Client: Which surface of the target does this nanobody cover?

Consultant: The target is a bacterial BrnT family toxin, and the modelled site spans several strands, nearby loops and a helical stretch toward its C-terminus. All structures and outcomes here are computed, not measured.

Client: These are the sequences, each numbered sequentially, with no antibody numbering scheme.

Target: MSKARFEWDENKDVENREKHGVAFSLAQYAFADPHRVIAEDLAHSEGEQRYFCFGKVEGGILTVRFTYRSGVIRIFGAGYWRKGKAIYEHNN

Starting nanobody: QLQLVESGGGLVQAGGSMRLSCAASGTIINYAMGWHRQAPGKQRELVARIGLFETEYDDSVKGRFTISRDNTKNTVYLQMNSLKVEDTAVYYCAAKPLVLILFNRGDPYYWGQGTQVTVSS

Modelled complex:
Amino acid sequence: MSKARFEWDENKDVENREKHGVAFSLAQYAFADPHRVIAEDLAHSEGEQRYFCFGKVEGGILTVRFTYRSGVIRIFGAGYWRKGKAIYEHNN
Amino acid sequence: QLQLVESGGGLVQAGGSMRLSCAASGTIINYAMGWHRQAPGKQRELVARIGLFETEYDDSVKGRFTISRDNTKNTVYLQMNSLKVEDTAVYYCAAKPLVLILFNRGDPYYWGQGTQVTVSS
Repeated sequence: MSKARFEWDENKDVENREKHGVAFSLAQYAFADPHRVIAEDLAHSEGEQRYFCFGKVEGGILTVRFTYRSGVIRIFGAGYWRKGKAIYEHNN
Repeated sequence: QLQLVESGGGLVQAGGSMRLSCAASGTIINYAMGWHRQAPGKQRELVARIGLFETEYDDSVKGRFTISRDNTKNTVYLQMNSLKVEDTAVYYCAAKPLVLILFNRGDPYYWGQGTQVTVSS
């Protein structure tokens, strides 16, 4: 049995906390939601596919931006955004 | 089976503006939506697309065209400004599912029947 592995840039984490009030250490728990929704992001940076995870965290629906490589989830953004909540609720 | 119906096309003089609409038969919240065009004798090409949060434009239309969506009306728009004769084409609305959990039966794209845009000099 393997656990999901998470990583992130510490400067991005500080920036996200300042802008959106969400630490990436909290954001990883969106992936623990059995009702989480995973969607592709149209934007791609340098050929790397980006994704969203919409999951319930601390009573709200968190939108988490991430990339995935070799079994590792790299978080680069997170927030409680209305569009992400709407997508989660539509699919649950 | 999402059905897409374009409207708003027609004849416009160069330098003018036109707004295209695409009405979907169902909810589009889980979809990337886009506009493609096909000029006479050419292959269909991407013009603009809009995902869950972000937009992308072909270089030939950047700064002139704006794609937008209204998920409550299941409608996608293309605002076309500063039109050129080279923009003359049939414009098609397209939809691609983005939510991965729902894609087991996925057709990658749904297409409208197109609306003609003719830009005269």

Taking the start as the incumbent, our best design so far, does A32L give the target a stronger partner?

Consultant: No, it is predicted to be a weaker one. The swap enlarges a small side chain in CDR1, the first binding loop. Neither version can be placed reliably on the target, so contacts offer no explanation. The start remains the incumbent.

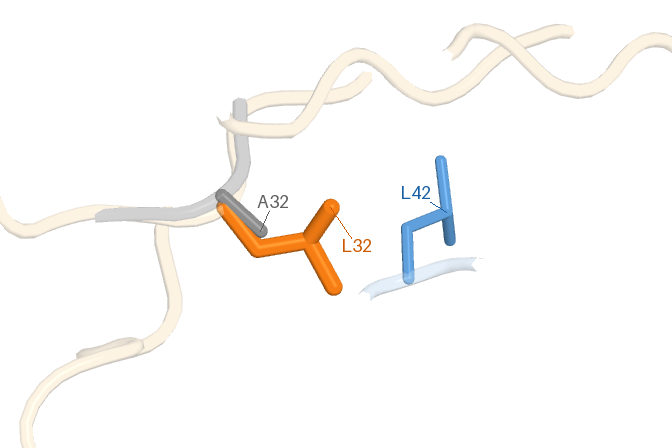
A32L is shown near target Leu42, with the old side chain gray, the new one orange and the target residue blue. The close-ups each come from a single predicted structure, whose polar contacts are dashed; a bond that most other predictions lack is treated as absent in the text.

Client: Does the candidate with T27Y and L52I have improved binding?

Consultant: Yes, predicted binding improves greatly, and it becomes the incumbent. The binder now has a credible position, with Tyr27 in CDR1 against target His90 and Ile52 in CDR2 among target Phe52, Phe54 and Ile87. An aromatic ring suits histidine, and isoleucine suits an oily patch, but this comparison cannot divide the credit.

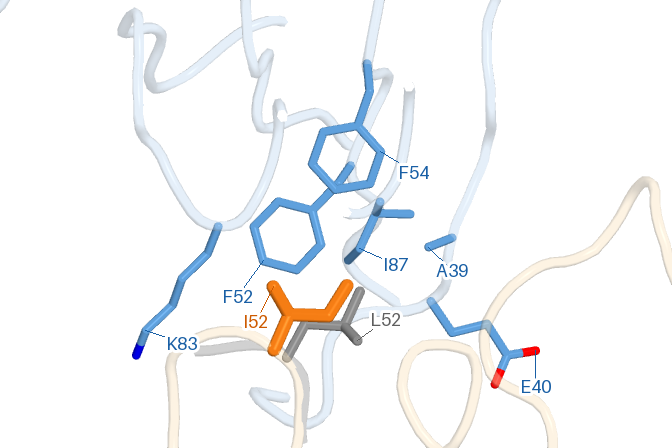
L52I is shown with target Phe52, Phe54, Lys83 and Ile87.

Client: True or false: L102N costs the binder some of its binding.

Consultant: False; it is predicted to gain, and the swap is kept. Leu102 in CDR3 only grazes target Asn91, and Asn102 has no lasting contact. A polar side chain may suit a largely exposed position better, though the contacts alone don't explain the gain.

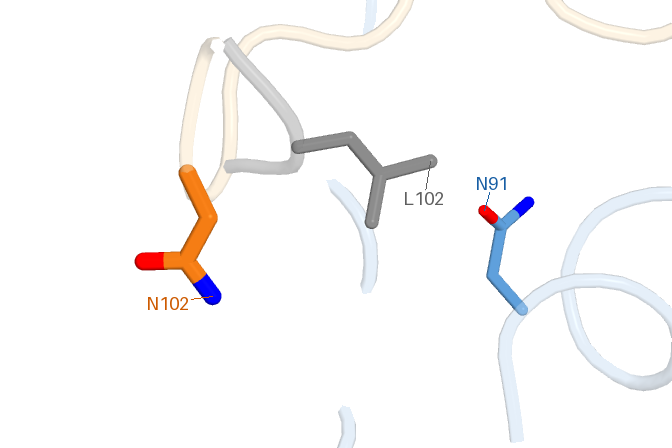
L102N is shown near target Asn91.

Client: Does K96H make a stronger partner than the incumbent?

Consultant: No, an equivalent one in the predictions. Lys96 in CDR3 forms a salt bridge with target Glu40, whereas His96 rests against target Leu42. Binder Phe103 also picks up target Ile38, Tyr51 and Phe66. The new packing may offset the lost charge pair. Lys96 stays.

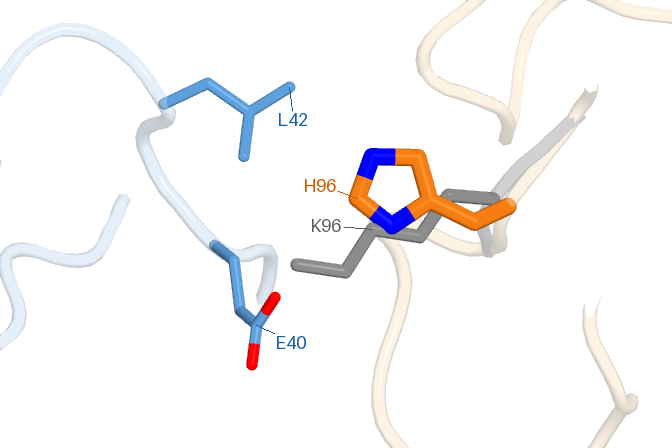
K96H is shown with target Glu40 and Leu42.

Client: Is binding improved in the V99A version?

Consultant: No, computed binding declines sharply. Val99 in CDR3 sits against Val37 on a target strand, and with alanine the binder has no dependable placement. Alanine is probably too small to supply that hydrophobic fit, so the incumbent stands.

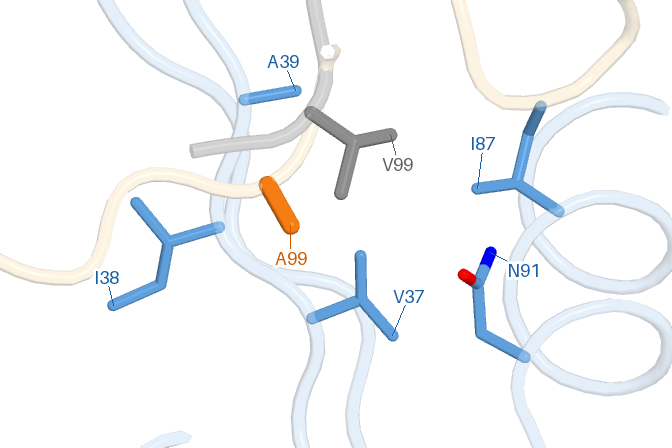
V99A is shown with target Val37, Ile38 and Ala39.

Client: True or false: F53Y together with L100Q sacrifices binding.

Consultant: True, much of the predicted binding is lost. In CDR2, Tyr53 keeps the contacts Phe53 has with target Phe52, Thr63 and Lys83 and adds hydrogen bonds to target Thr63 and the Gly84 backbone, but loses target Trp81. In CDR3, Gln100 keeps the backbone bond to target Ile38, but trades leucine's packing against target Glu40 and Tyr51 for a hydrogen bond to Glu40. Binder Phe103 gains contact with target Ile38.

Polar groups must shed water to enter an interface, and the new bonds may not repay that cost. Either swap could be responsible, and neither is kept.

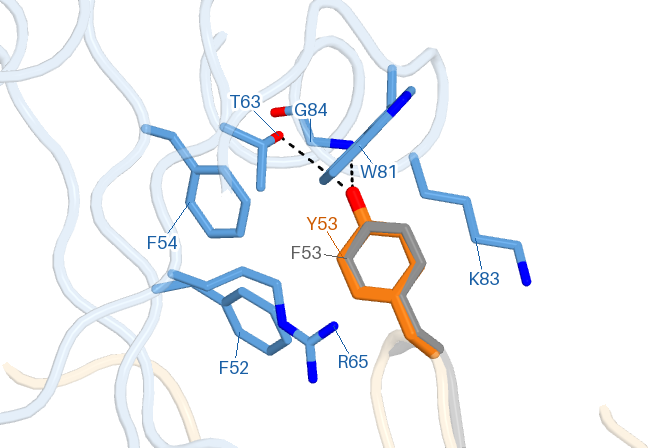
F53Y is shown with target Phe52, Thr63, Trp81, Lys83 and Gly84.

Client: Does N30Q give the target a stronger partner?

Consultant: No, a weaker one is predicted. Both amides in this CDR1 position hydrogen-bond to target Asn91. With glutamine, binder Ile52 also gains packing and a backbone hydrogen bond with target Lys83, so the contacts don't account for the decline. Asn30 stays.

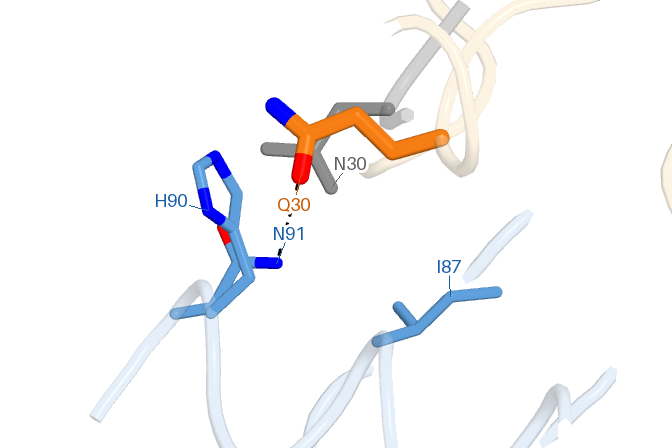
N30Q is shown with target Ile87, His90 and Asn91.

Client: Compared with the incumbent, does F103K improve binding?

Consultant: Yes, modelled binding improves, and Lys103 is carried forward. Neither residue at this CDR3 position holds a steady contact with the target, so the cause is uncertain. Replacing an exposed oily ring with a water-friendly charge may help.

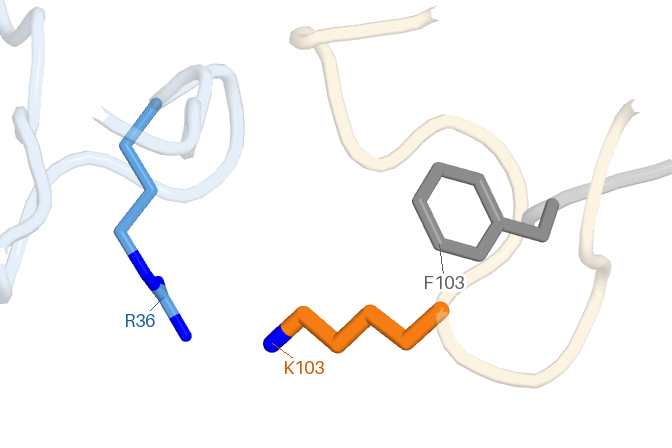
F103K is shown near target Arg36, with the old binder laid onto the new pose.

Client: True or false: L100Y costs some binding.

Consultant: False; predicted binding is retained at about the same level. Both residues lie against target Ile38, Glu40 and Tyr51 and make a backbone-to-backbone hydrogen bond with Ile38. That bond needs no particular side chain, which may explain the tolerance. The incumbent keeps Leu100.

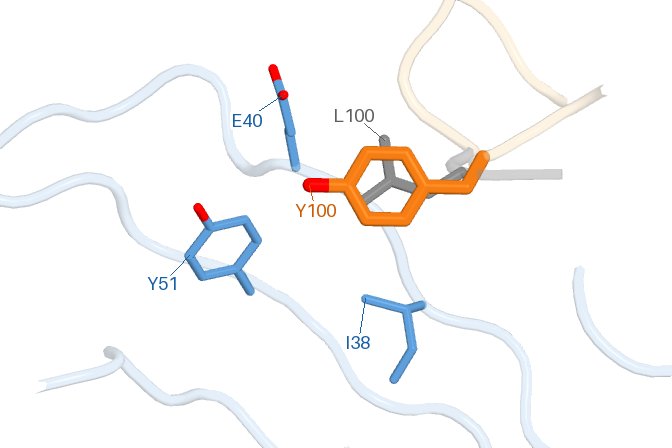
L100Y is shown with target Ile38, Glu40 and Tyr51.

Client: Do I52Q and F53L together make a stronger partner?

Consultant: No, a far weaker one by prediction. Binder Gln52 keeps target Ile87 but loses target Phe52 and Phe54. Binder Leu53 keeps target Phe52 and Lys83 but loses Thr63 and Trp81. A polar residue beside a smaller one probably covers this aromatic patch poorly, though their effects aren't separated. Both are dropped.

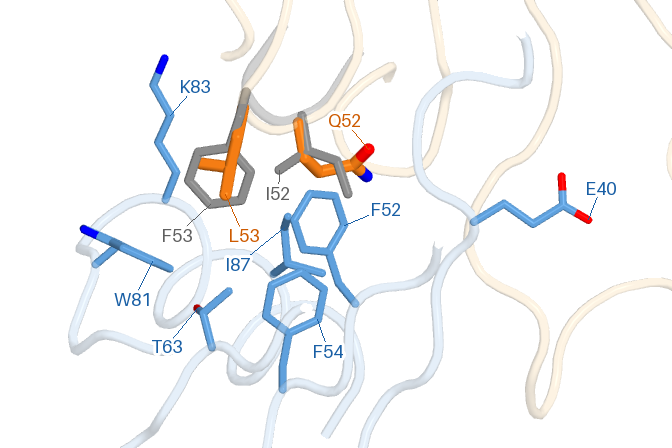
I52Q and F53L are shown with target Phe52, Phe54, Thr63, Trp81 and Ile87.

Client: Does the candidate carrying Y27N and E56Y bind better?

Consultant: No, expected binding declines. Asn27 still meets target His90, though without tyrosine's broad ring. In CDR2, Glu56 has no stable contact, while Tyr56 packs and hydrogen-bonds with target His44. Losing the ring at 27 may outweigh that addition, but neither swap is isolated. The incumbent stands.

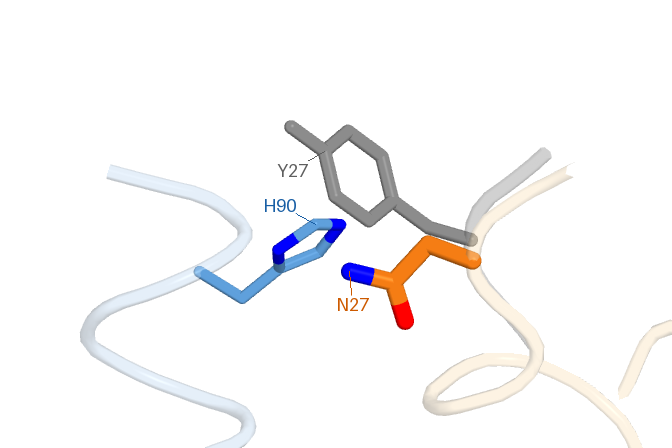
Y27N is shown beside target His90.

Client: True or false: P97R weakens the binder's hold.

Consultant: False; it gains binding in the predictions and becomes the incumbent. Pro97 in CDR3 has no persistent contact, and Arg97 merely brushes target Asn91. That seems too little to explain the gain, and releasing proline's constraint on the backbone may matter more.

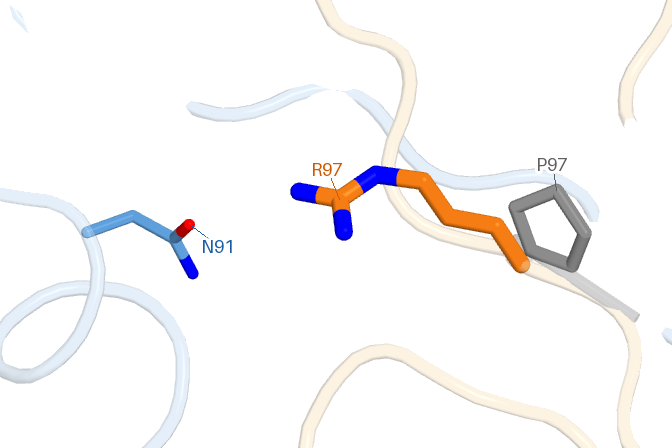
P97R is shown near target Asn91.

Client: On this incumbent, does V99A give a stronger partner?

Consultant: No, a much weaker one is predicted again. This time the binder can be placed: Ala99 touches target Glu40 in place of Val37, and binder Leu100 loses its packing against target Ile38. Shrinking the side chain seems to unsettle its neighbor too. Val99 stays.

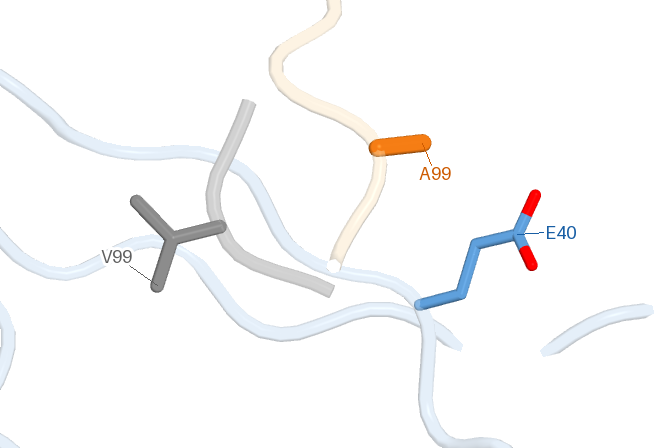
V99A is shown near target Glu40, with the old binder laid onto the new pose.

Client: Does L100H improve on the incumbent's binding?

Consultant: No, computed binding is on a par, so Leu100 stays. His100 keeps the backbone bond to target Ile38 and the packing against target Glu40, adding a hydrogen bond to Glu40 while giving up packing with target Ile38 and Tyr51. Since a polar residue is tolerated here, F53Y becomes the likelier cause of the earlier loss alongside L100Q, though that is an inference.

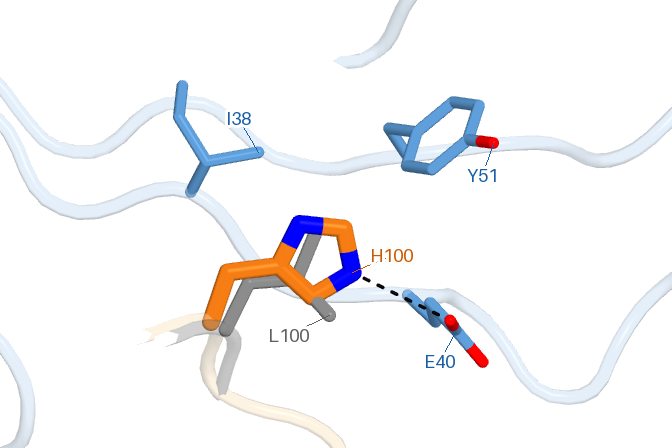
L100H is shown with target Ile38, Glu40 and Tyr51.

Client: True or false: I52L with V99I costs binding.

Consultant: True, and the predicted loss is large. Binder Leu52 meets the same target residues as isoleucine, and Ile99 reaches target Ala39 as well as Val37. Binder Phe53 gains target Phe54 but loses Trp81. Crowding may shift the fit, though this pair alone can't show which swap matters. Neither is kept.

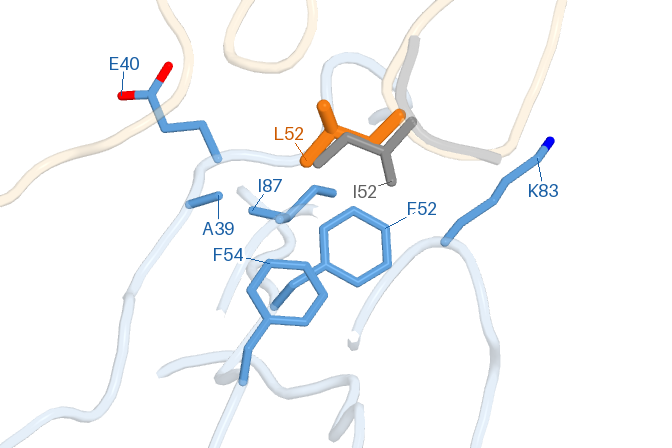
I52L is shown with target Ala39, Phe52, Phe54 and Ile87.

Client: Does I52L alone make a stronger partner?

Consultant: No, an equivalent one as modelled, so Ile52 stays. Leucine covers target Phe52, Phe54 and Ile87 as isoleucine does, and binder Phe53 gains target Phe54 without losing Trp81. This points to V99I, alone or in combination, as the source of the preceding loss. It also suggests that T27Y drives the early gain, although the rest of the binder differs there.

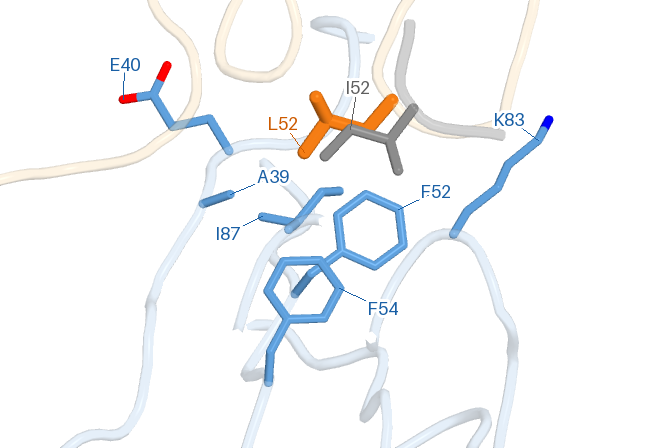
I52L is shown with target Phe52, Phe54, Lys83 and Ile87.

Client: Is binding improved with E56D?

Consultant: No, predicted binding is about level. In the incumbent, Glu56 skims target loop residues Leu42 and Ala43, while the shorter Asp56 makes no lasting contact. Those glancing touches probably contribute little. Glu56 stays.

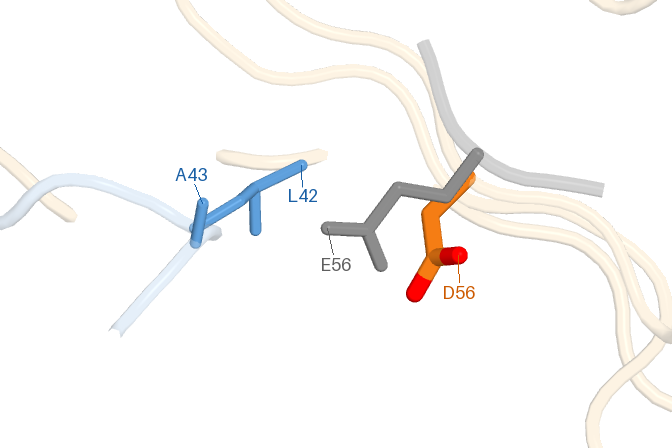
E56D is shown with target Leu42 and Ala43.

Client: True or false: I52M with V99K gives up some binding.

Consultant: True, predicted binding falls steeply. The incumbent sets Ile52 against target Phe52, Phe54 and Ile87, and Val99 against target Val37, but this candidate has no reliable placement. A long, charged lysine at a close hydrophobic contact is a plausible cause, though methionine may contribute. Both swaps are dropped.

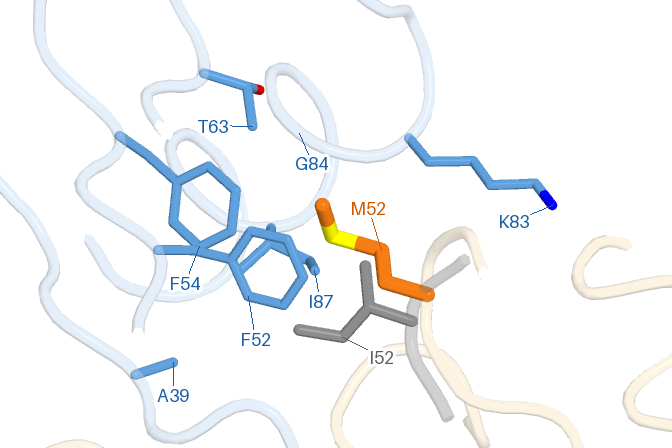
I52M is shown with target Phe52, Phe54, Thr63 and Ile87.

Client: Which design ranks best overall?

Consultant: The one carrying T27Y, L52I, P97R, L102N and F103K. It has a confidently modelled interface and is predicted to bind far better than the start.

Its sequence is: QLQLVESGGGLVQAGGSMRLSCAASGYIINYAMGWHRQAPGKQRELVARIGIFETEYDDSVKGRFTISRDNTKNTVYLQMNSLKVEDTAVYYCAAKRLVLINKNRGDPYYWGQGTQVTVSS

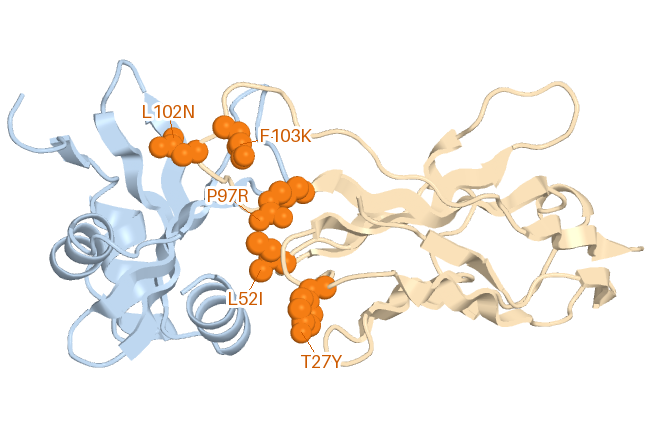
The whole final complex is shown with the target pale blue, the binder pale orange and side chains that differ from the start as orange spheres.

Client: What does this target want from a binder?

Consultant: The predictions favor a CDR3 that pairs with the target's strand, with backbone hydrogen bonds from binder Leu98 to target Glu40 and from binder Leu100 to target Ile38. Position 100 accepts leucine, tyrosine or histidine. Position 99 appears to need valine's size and oiliness against target Val37.

In CDR2, they favor isoleucine or leucine at 52 and phenylalanine at 53, covering target Phe52, Phe54, Trp81 and Ile87. Nearby, binder Arg49 rests on target Leu42, and binder Glu54 forms a salt bridge with target Arg65 while lying close to the like charge of target Asp41; no candidate tests those positions.

Along the target helix, the favored CDR1 puts Tyr27 against target His90, the untested Ile29 against target Ala86, Ile87 and His90, and the short amide of Asn30 beside target Asn91. At binder positions 97, 102 and 103, which make little contact, polar or positively charged residues fare better than the originals.

The predictions argue against shrinking or enlarging binder Val99, lengthening Asn30, or giving up hydrophobic coverage at binder positions 52 and 53, even in exchange for new hydrogen bonds.